Replacements in an antibody Fv against a DUF4160 domain-containing protein

The target, a bacterial DUF4160 domain-containing protein: MPRIKGIPGPYRFFFTSFDCIEPPHVHVERENKTCKFWLEPLGLARSHGFSARELNAIRRIIQTHRAIILEVWHEHCG

The starting Fv, with its heavy (H:) and light (L:) chains each numbered sequentially: VH: EVQLEESGGGLVTPGGSLRLSCAASGYNVGEYIMSWVRQTPEKRLEWVAFINEYTDSASYPDTVKGRFTISRDDAKNTLYLQMSSLQSEDTAMYYCTRYDPSLTMYWGRGTTLTVSS VL: QAVVTQESALTTSPGETVTLTCRSSTGAVTESHEANWVQEKPDHLFTGLIGATDNRAAGVPVRFSGSLIGGKAALTITGAQTEDEAIYFCALIHKSRIVFGGGTKLTVL

Predicted starting complex, target first:
């Protein structure tokens, strides 16, 4: 699974080859916890295992790196 | 324990329609990417549809696009493949598959479709 | 229109290391192709071994490993066993399309 490089912290941000038929989004994982965020507009699509505090931290990270994440999305799916 | 059981296969004449079912247990069908894969009499594997988790987003190869529709019923925990305009080239063993988060595949036992006059 | 190519047959012996490969007609295989390896045994018993290039499925023996070698996806069996005699398919997943290779028949003698 292609990872998005250059995002600091304990979370893995990635895409899959199955994603390109959906609106822009990003997958986030740490250990057994996963979530999915839509990028246009930014919003939680689904979460498994993350606390509300963790989801808020993840949201802020995505907000900070949104332009780069969208660029990689369009390169991956374009 | 994940289990996938296909049903609904049979003998169909060319131009006919048939719906395959895949009963899932051990997980909720909406939470994972699922697909239909067929093995032809020549032993080739061909992907025929996938559906993404939590959405109705689906993809098909050109060979079946417009004729096959993948769907799921979360209440029945069942994946479907609706097939129409069937031709002899659609004769195969059809497998329901699920992708886990690491994208490894779980396979069902398969159900046979024969398209013949 | 990608064509995925595998060796048609390979022979090995118990205890040997064997590597199966998976090549794409469109160019080098990368992590974005999320290579899958699937084992078929009689009768029509399919088992997913590897996904996303190198992720081993739960319950799959550690002697099975996946990698990228020289622009191809590879399945390596380190210390082959007689029960590893089977047909091995690779699949490449790219831009929401899935293409299977023709399969490699592995004989263990």
């Amino acid at each position: 699974m292609p990872r998005i490089k250059g995002i600091p912290g304990p979370y893995r941000f990635f895409f899959t080859s199955f994603d390109c038929i959906e609106p822009p989004h990003v997958h986030v994982e740490r250990e057994n916890k996963t979530c999915k965020f839509w990028l246009e507009p930014l919003g939680l699509a689904r979460s498994h295992g993350f606390s509300a505090r963790e989801l808020n931290a993840i949201r802020r990270i995505i907000q900070t790196h949104r332009a780069i994440i969208l660029e990689v999305w369009h390169e991956h799916c374009g | 324990e994940v289990q996938l059981e296909e049903s609904g296969g049979g003998l169909v004449t060319p131009g006919g329609s048939l719906r395959l079912s895949c009963a899932a247990s051990g997980y909720n069908v909406g939470e994972y990417i699922m697909s239909w894969v067929r093995q032809t009499p020549e032993k080739r594997l061909e992907w025929v549809a996938f559906i993404n988790e939590y959405t109705d987003s689906a993809s098909y190869p050109d060979t079946v696009k417009g004729r096959f529709t993948i769907s799921r019923d979360d209440a029945k925990n069942t994946l479907y493949l609706q097939m129409s305009s069937l031709q002899s080239e659609d004769t195969a063993m059809y497998y329901c598959t699920r992708y886990d988060p690491s994208l490894t595949m779980y396979w069902g036992r398969g159900t046979t479709l024969t398209v013949s006059s | 229109q990608a064509v995925v190519t595998q060796e048609s047959a390979l022979t090995t012996s118990p205890g040997e290391t064997v590597t199966l490969t998976c090549r794409s007609s469109t160019g080098a295989v990368t992590e974005s192709h999320e290579a899958n390896w699937v084992q078929e045994k009689p009768d029509h018993l399919f088992t997913g071994l590897i996904g996303a290039t190198d992720n081993r499925a739960a319950g799959v023996p550690v002697r099975f490993s996946g990698s990228l070698i020289g622009g191809k996806a590879a399945l390596t069996i380190t210390g082959a066993q007689t029960e590893d005699e089977a047909i091995y398919f690779c699949a490449l997943i790219h831009k929401s399309r899935i293409v299977f290779g023709g399969g490699t028949k592995l004989t263990v003698l």

All structures and outcomes here are computed predictions, and none has been checked by experiment.

Round 1. Q: Is replacing H:Ser57 with Pro and H:Leu103 with Pro positive, negative or null for predicted affinity? A: Negative, most likely. In the starting design, H:Ser57 in CDR-H2 lies against target Ile21 and Glu22 and hydrogen bonds to Glu22, while H:Leu103 in CDR-H3 touches target Met1, Thr16 and Phe18. The variant cannot be placed reliably on the target, so its contacts are unknown. Proline restricts the backbone and donates no hydrogen bond, which could disturb either loop. The starting design remains the current lead.

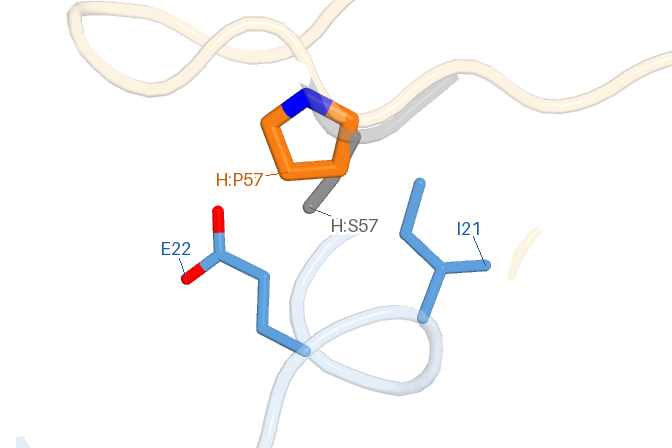
H:Ser57 to Pro beside target Ile21 and Glu22, with the old side chain gray, the new one orange and target residues blue. Throughout, dashed lines are the polar contacts of just the one model drawn; some don't hold up in repeat predictions, and the text doesn't count them.

Round 2. Q: Up, down or flat: predicted binding after H:Pro101 to Lys and L:Ile93 to Thr? A: Up, by a wide margin. Position H:101 in CDR-H3 only grazes target Met1, before and after. In CDR-L3, L:Thr93 keeps the isoleucine's backbone hydrogen bond to target Ser17 and its packing against Ser17 and Phe18. The contacts change elsewhere: H:Glu53 gains a salt bridge to target Arg46, and L:Glu34 gains packing and a hydrogen bond with Ser17, while H:Thr55 and H:Ser57 lose their bonds to target Glu22. The smaller, polar threonine may suit the surroundings of Ser17, or removing proline may relax CDR-H3, but neither effect is isolated. Both replacements enter the current lead.

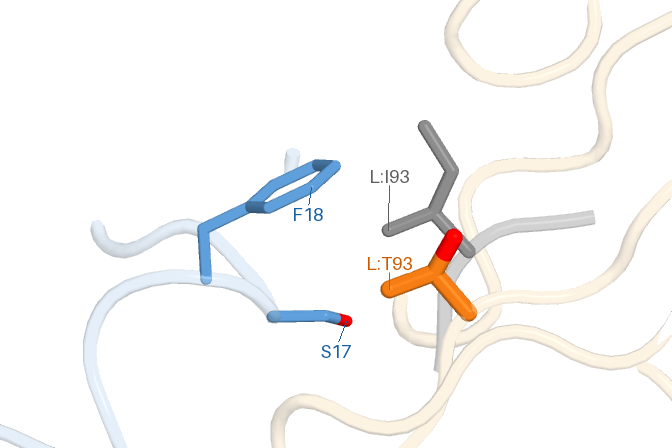
L:Ile93 to Thr beside target Ser17 and Phe18.

Round 3. Q: Can I order L:Lys95 to Leu with L:Ile98 to Leu and expect to lose no binding? A: No, predicted binding drops sharply. In CDR-L3, L:Lys95 rests on target Cys77 and hydrogen bonds to the backbone of Gly78, the target's last residue. A leucine side chain cannot make that bond and merely brushes the area. L:Ile98 touches target Phe18, whereas L:Leu98 finds no lasting contact, suggesting that branching matters even between side chains of equal size. The H:Glu53 salt bridge also disappears. Neither replacement is kept.

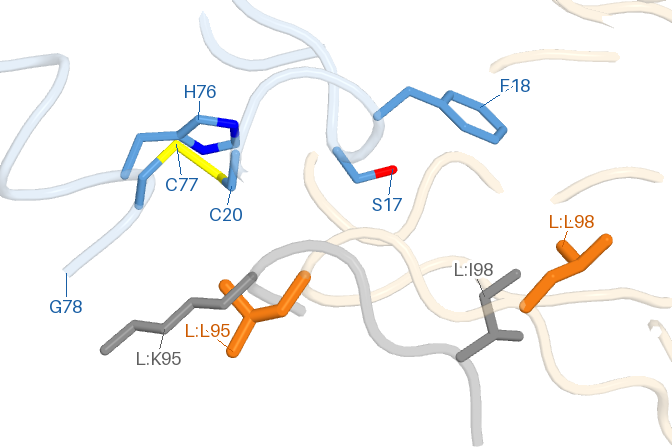
L:Lys95 to Leu and L:Ile98 to Leu, with target Ser17, Phe18, Cys20, His76, Cys77 and Gly78.

Round 4. Q: Is L:Ser32 to Ile with L:Glu34 to Trp likely to strengthen binding? A: No, it probably weakens it a great deal. Both positions lie in CDR-L1. L:Ile32 keeps the backbone hydrogen bond to target Ser17 and adds contact with target Pro2. L:Trp34 covers target Met1, Thr16 and Ser17 as the glutamate does and still bonds to Ser17, but loses the bond to that residue's backbone. H:Leu103 and L:Ile98 both lose touch with target Phe18, so the added bulk may unseat this central ring. The current lead stands.

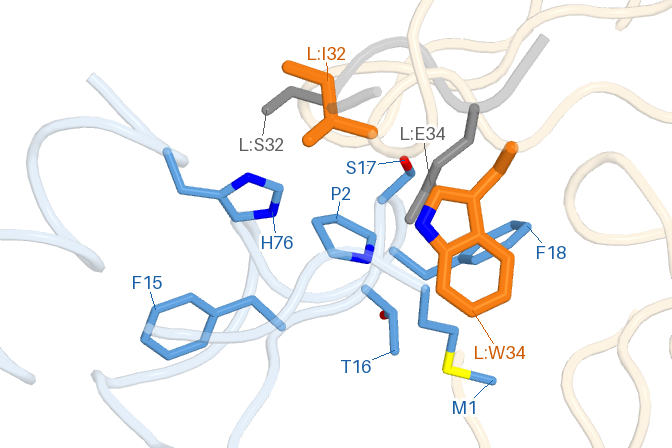
L:Glu34 to Trp and L:Ser32 to Ile, with target Met1, Pro2, Thr16, Ser17 and Phe18 among the residues shown.

Round 5. Q: Would H:Asn52 to Tyr with H:Leu103 to Trp likely compromise the binder's hold on the target? A: Yes, the predicted hold is far weaker. In the current lead, H:Asn52 in CDR-H2 hydrogen bonds to both target Glu22 and the backbone of target Phe18, and H:Leu103 lies against target Met1 and Phe18. The variant has no dependable bound arrangement. Two large rings may crowd the space around Phe18, though either could be responsible. Both replacements are dropped.

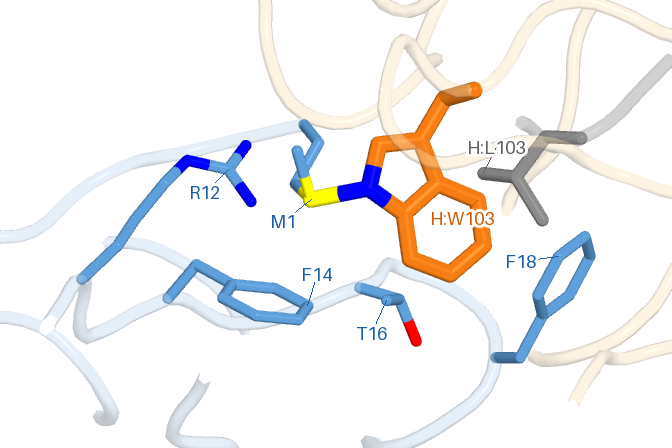
H:Leu103 to Trp, with target Met1, Arg12, Phe14, Thr16 and Phe18.

Round 6. Q: Does H:Asn52 to Ala with H:Tyr99 to Phe undermine what the current lead does well? A: Yes, it is predicted to undermine it severely. H:Ala52 loses both of the asparagine's hydrogen bonds and only skims target Ile21 and Glu22. In CDR-H3, H:Phe99 still meets target Phe18, as the tyrosine does. A regained bond from H:Thr55 to Glu22 does not rescue the design. Losing the asparagine's amide is the more visible explanation, although the missing tyrosine hydroxyl could contribute. The current lead is unchanged.

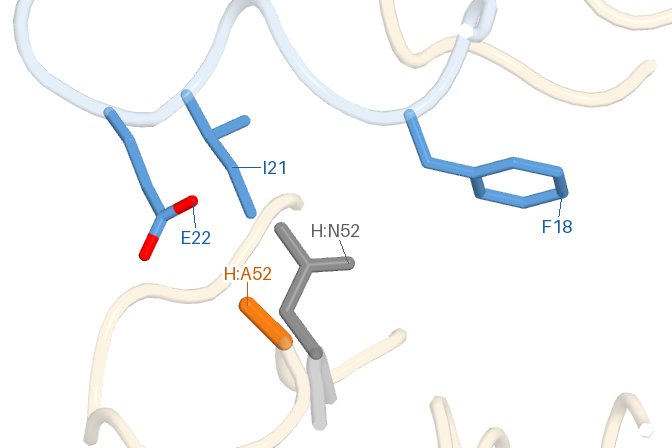
H:Asn52 to Ala beside target Phe18, Ile21 and Glu22.

Round 7. Q: Is H:Ser57 to Arg positive, negative or null for predicted affinity? A: Positive, most likely. By now the serine only rests against target Ile21 and Glu22. Arginine keeps both contacts and adds a hydrogen bond to the backbone of Ile21, and H:Asn52 also comes to touch Ile21. The longer reach plausibly explains the gain, and positive charge may suit the acidic Glu22, although no salt bridge appears. The design improves even though H:Glu53 now sits near the like-charged Glu22 and L:Glu34 loses one bond to target Ser17. H:Arg57 joins the current lead.

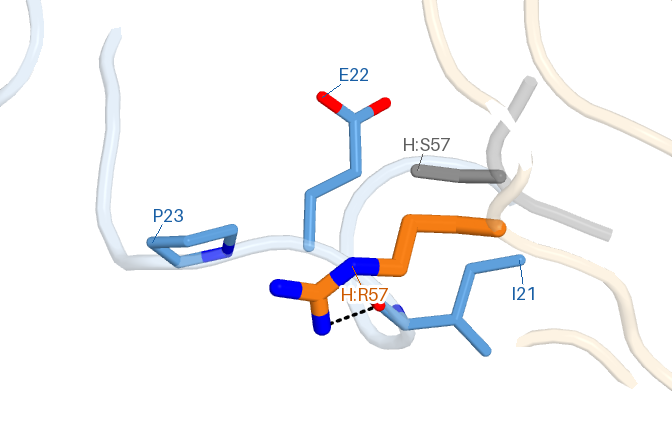
H:Ser57 to Arg beside target Ile21, Glu22 and Pro23.

Round 8. Q: Up, down or flat: predicted binding after H:Tyr99 to Met? A: Down. Both side chains lie against target Phe18 and nothing else changes, so the contacts alone do not explain the loss. A rigid tyrosine may support Phe18, or the neighbouring binder loops, better than a flexible methionine does. The current lead keeps H:Tyr99.

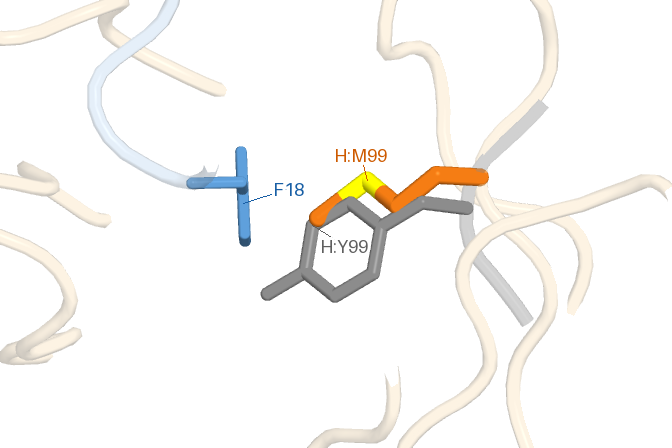
H:Tyr99 to Met beside target Phe18.

Round 9. Q: Can I order H:Ser59 to Leu with L:Ile98 to Phe and expect to lose no binding? A: No, binding likely falls steeply. In the current lead, H:Ser59 in CDR-H2 touches target Ile21 and L:Ile98 touches target Phe18. With both enlarged, no trustworthy complex emerges. Hydrophobic side chains might seem a good match for these partners, but there may be too little room. L:Ile98 has now been replaced in two unfavorable pairs, though never alone. Neither replacement is retained.

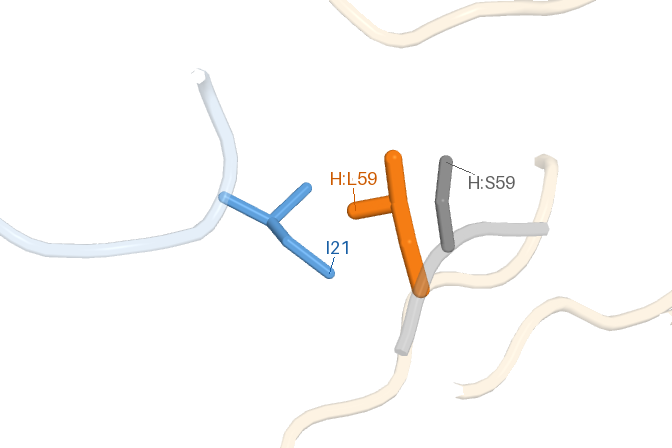
H:Ser59 to Leu beside target Ile21.

Round 10. Q: Is H:Ala58 to Arg likely to strengthen binding? A: No, it probably weakens it. This CDR-H2 position makes only glancing contact with target Ile21, whether alanine or arginine. H:Thr55 regains its bond to target Glu22 and L:Glu34 its bond to target Ser17, but H:Asn52 loses contact with Ile21. Unlike its neighbour H:Arg57, this arginine finds no bonding partner on the target and may simply shift the loop. H:Ala58 stays.

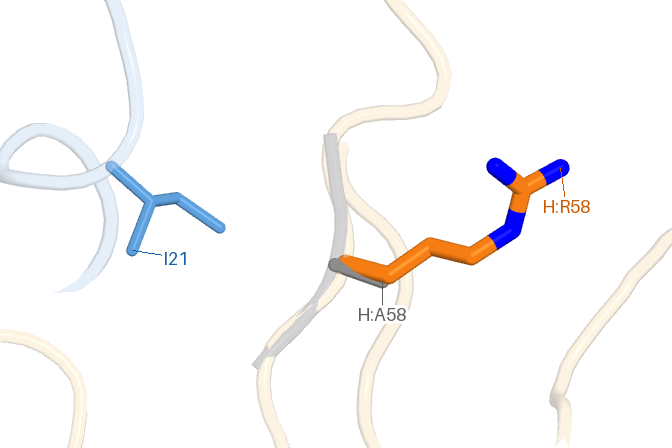
H:Ala58 to Arg beside target Ile21.

Round 11. Q: Would H:Ala58 to Ile likely compromise the binder's hold on the target? A: Yes, the hold probably loosens. Isoleucine also hardly reaches target Ile21. H:Thr55 gains contacts with target Glu22 and Trp38, but H:Asn52 again leaves Ile21, and L:Glu31 loses its backbone hydrogen bond with target Met1. Since charged and hydrophobic replacements both fall short, size may be the problem. The current lead stands.

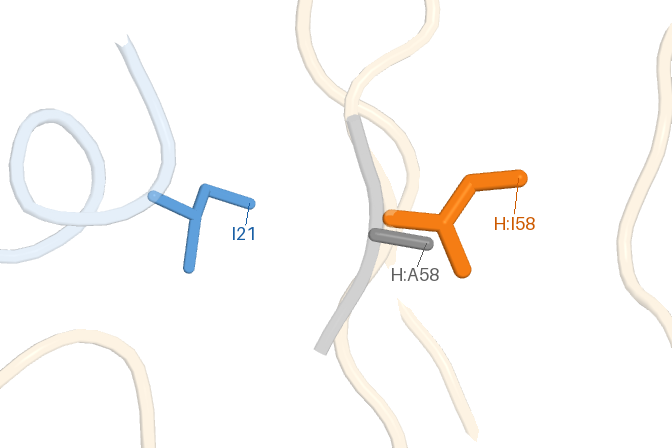
H:Ala58 to Ile beside target Ile21.

Round 12. Q: Does H:Ala58 to His with L:Thr93 to Val undermine what the current lead does well? A: Yes, it is predicted to. Histidine likewise only grazes target Ile21. L:Val93 preserves the threonine's contacts with target Ser17 and Phe18 but lacks its hydroxyl. Nearby, L:Glu34 trades its bond to the Ser17 backbone for one to the target Met1 backbone and leaves target Thr16, while L:Glu31 loses its Met1 bond. Other H:58 replacements lower predicted binding on their own, so this does not show that the hydroxyl matters. Both replacements are discarded.

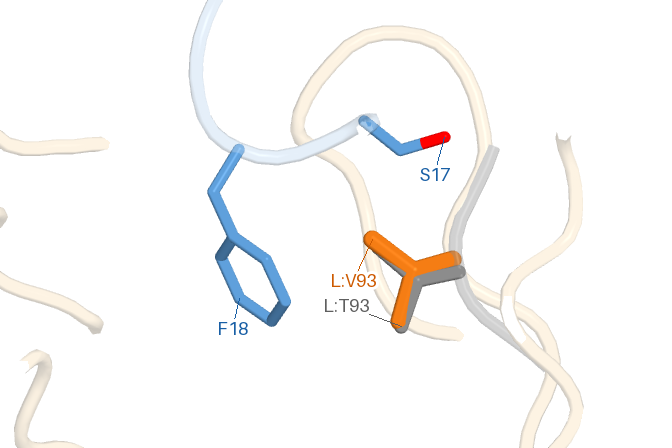
L:Thr93 to Val beside target Ser17 and Phe18.

Round 13. Q: Is H:Ser102 to Arg with L:Ser96 to Ala positive, negative or null for predicted affinity? A: Positive, most likely. Position H:102 in CDR-H3 makes no persistent target contact either way. In CDR-L3, L:Ala96 gives up the serine's side-chain bonds to the backbone of target Ser17, Phe18 and Cys20, but still bonds to Ser17 through its own backbone. The backbones of L:His94 and L:Lys95 gain bonds to Ser17 as L:Ser32 and L:Thr93 lose theirs, and H:Asn52 gains packing against Phe18. Alanine may let the loop close more snugly around Ser17, though an indirect effect of the arginine is also possible. Both enter the current lead.

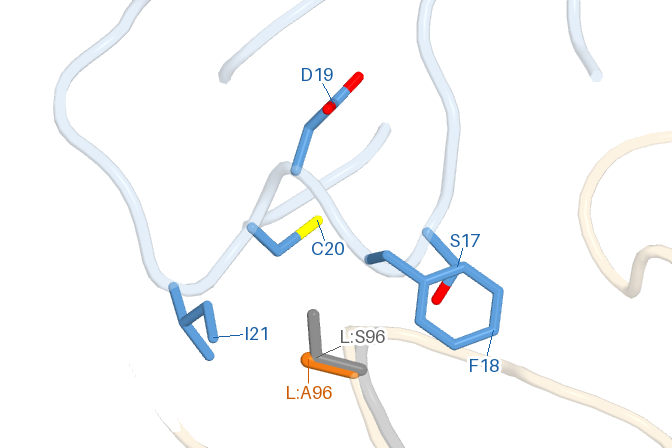
L:Ser96 to Ala beside target Ser17, Phe18, Asp19, Cys20 and Ile21.

Round 14. Q: Up, down or flat: predicted binding after H:Asn52 to Phe and H:Tyr99 to Thr? A: Down, by a wide margin. H:Asn52 touches target Phe18, Ile21 and Glu22 and makes two hydrogen bonds that a phenylalanine side chain cannot supply. Threonine removes the ring that H:Tyr99 sets against Phe18. The variant's position on the target is too uncertain to read, so these explanations remain inferences. The current lead is retained.

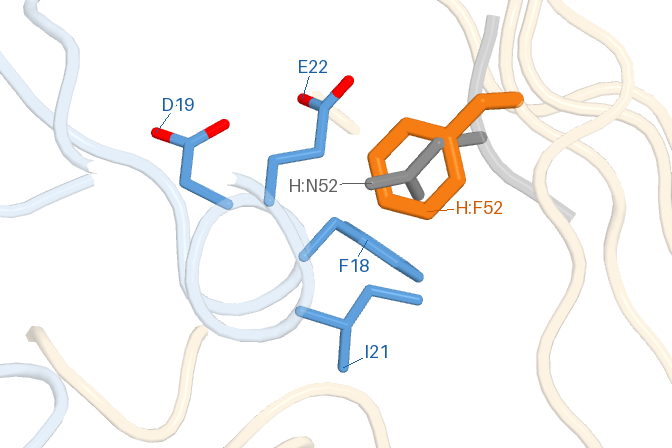
H:Asn52 to Phe beside target Phe18, Asp19, Ile21 and Glu22.

Round 15. Q: Can I order H:Glu53 to Asn with L:Glu34 to Met and expect to lose no binding? A: No, binding likely drops. H:Asn53 removes the like charge near target Glu22 but makes no stable contact. L:Met34 keeps target Thr16 and Ser17 and reaches Phe18, yet loses target Met1 and the bond to the Ser17 backbone. L:Glu31 and L:Ala52 also lose Met1, and H:Leu103 loses Phe18. These losses may outweigh any relief of repulsion. Neither replacement is kept.

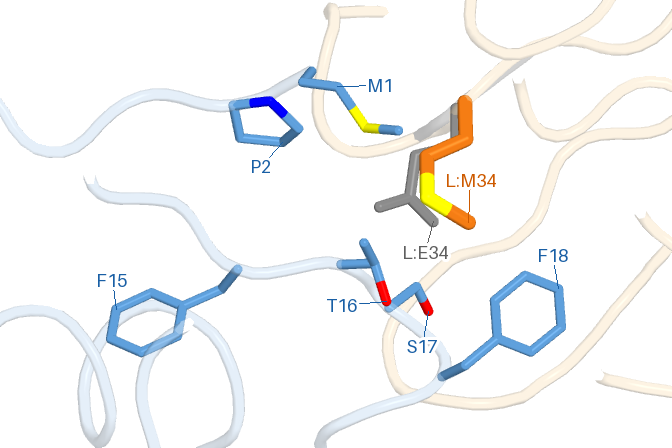
L:Glu34 to Met, with target Met1, Pro2, Phe15, Thr16, Ser17 and Phe18.

The best design overall comes from round 13 and carries H:Ser57 to Arg, H:Pro101 to Lys, H:Ser102 to Arg, L:Ile93 to Thr and L:Ser96 to Ala. It is predicted to bind far better than the start, with a confidently modelled interface.

Its sequence: VH: EVQLEESGGGLVTPGGSLRLSCAASGYNVGEYIMSWVRQTPEKRLEWVAFINEYTDRASYPDTVKGRFTISRDDAKNTLYLQMSSLQSEDTAMYYCTRYDKRLTMYWGRGTTLTVSS VL: QAVVTQESALTTSPGETVTLTCRSSTGAVTESHEANWVQEKPDHLFTGLIGATDNRAAGVPVRFSGSLIGGKAALTITGAQTEDEAIYFCALTHKARIVFGGGTKLTVL

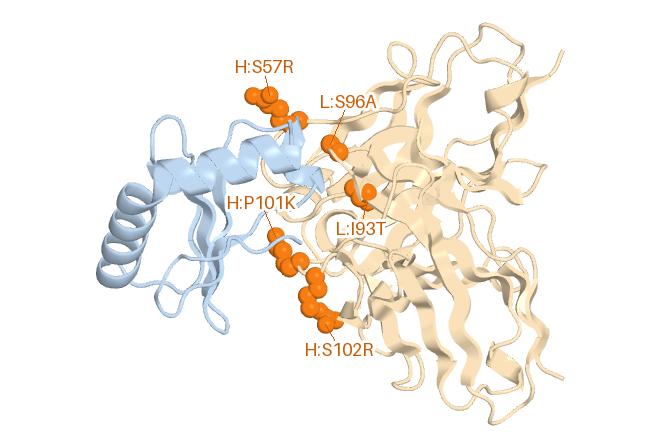
The final complex, with the target pale blue, the binder pale orange and side chains that differ from the start as orange spheres.

The predictions favor a close fit around the target's helical Ser17, Phe18 and Ile21 and the adjoining Glu22. Phe18 is surrounded by H:Ile33, H:Phe50, H:Tyr99, H:Leu103, L:Thr93 and L:Ile98, with tyrosine preferred to methionine at H:99. Ser17 takes hydrogen bonds from the CDR-L3 backbone and L:Glu34, and the best design has small side chains at L:93 and L:96. Ile21 and Glu22 suit a compact amide at H:52 and a long, hydrogen-bonding arginine at H:57, while L:Lys95 reaches the target's C-terminus.

The predictions disfavor enlarging H:Ala58. On the weaker evidence of paired replacements, they also argue against replacing H:Asn52, exchanging L:Glu34 or L:Lys95 for hydrophobic residues, placing prolines at H:57 and H:103, and reshaping or enlarging the side chains around target Phe18.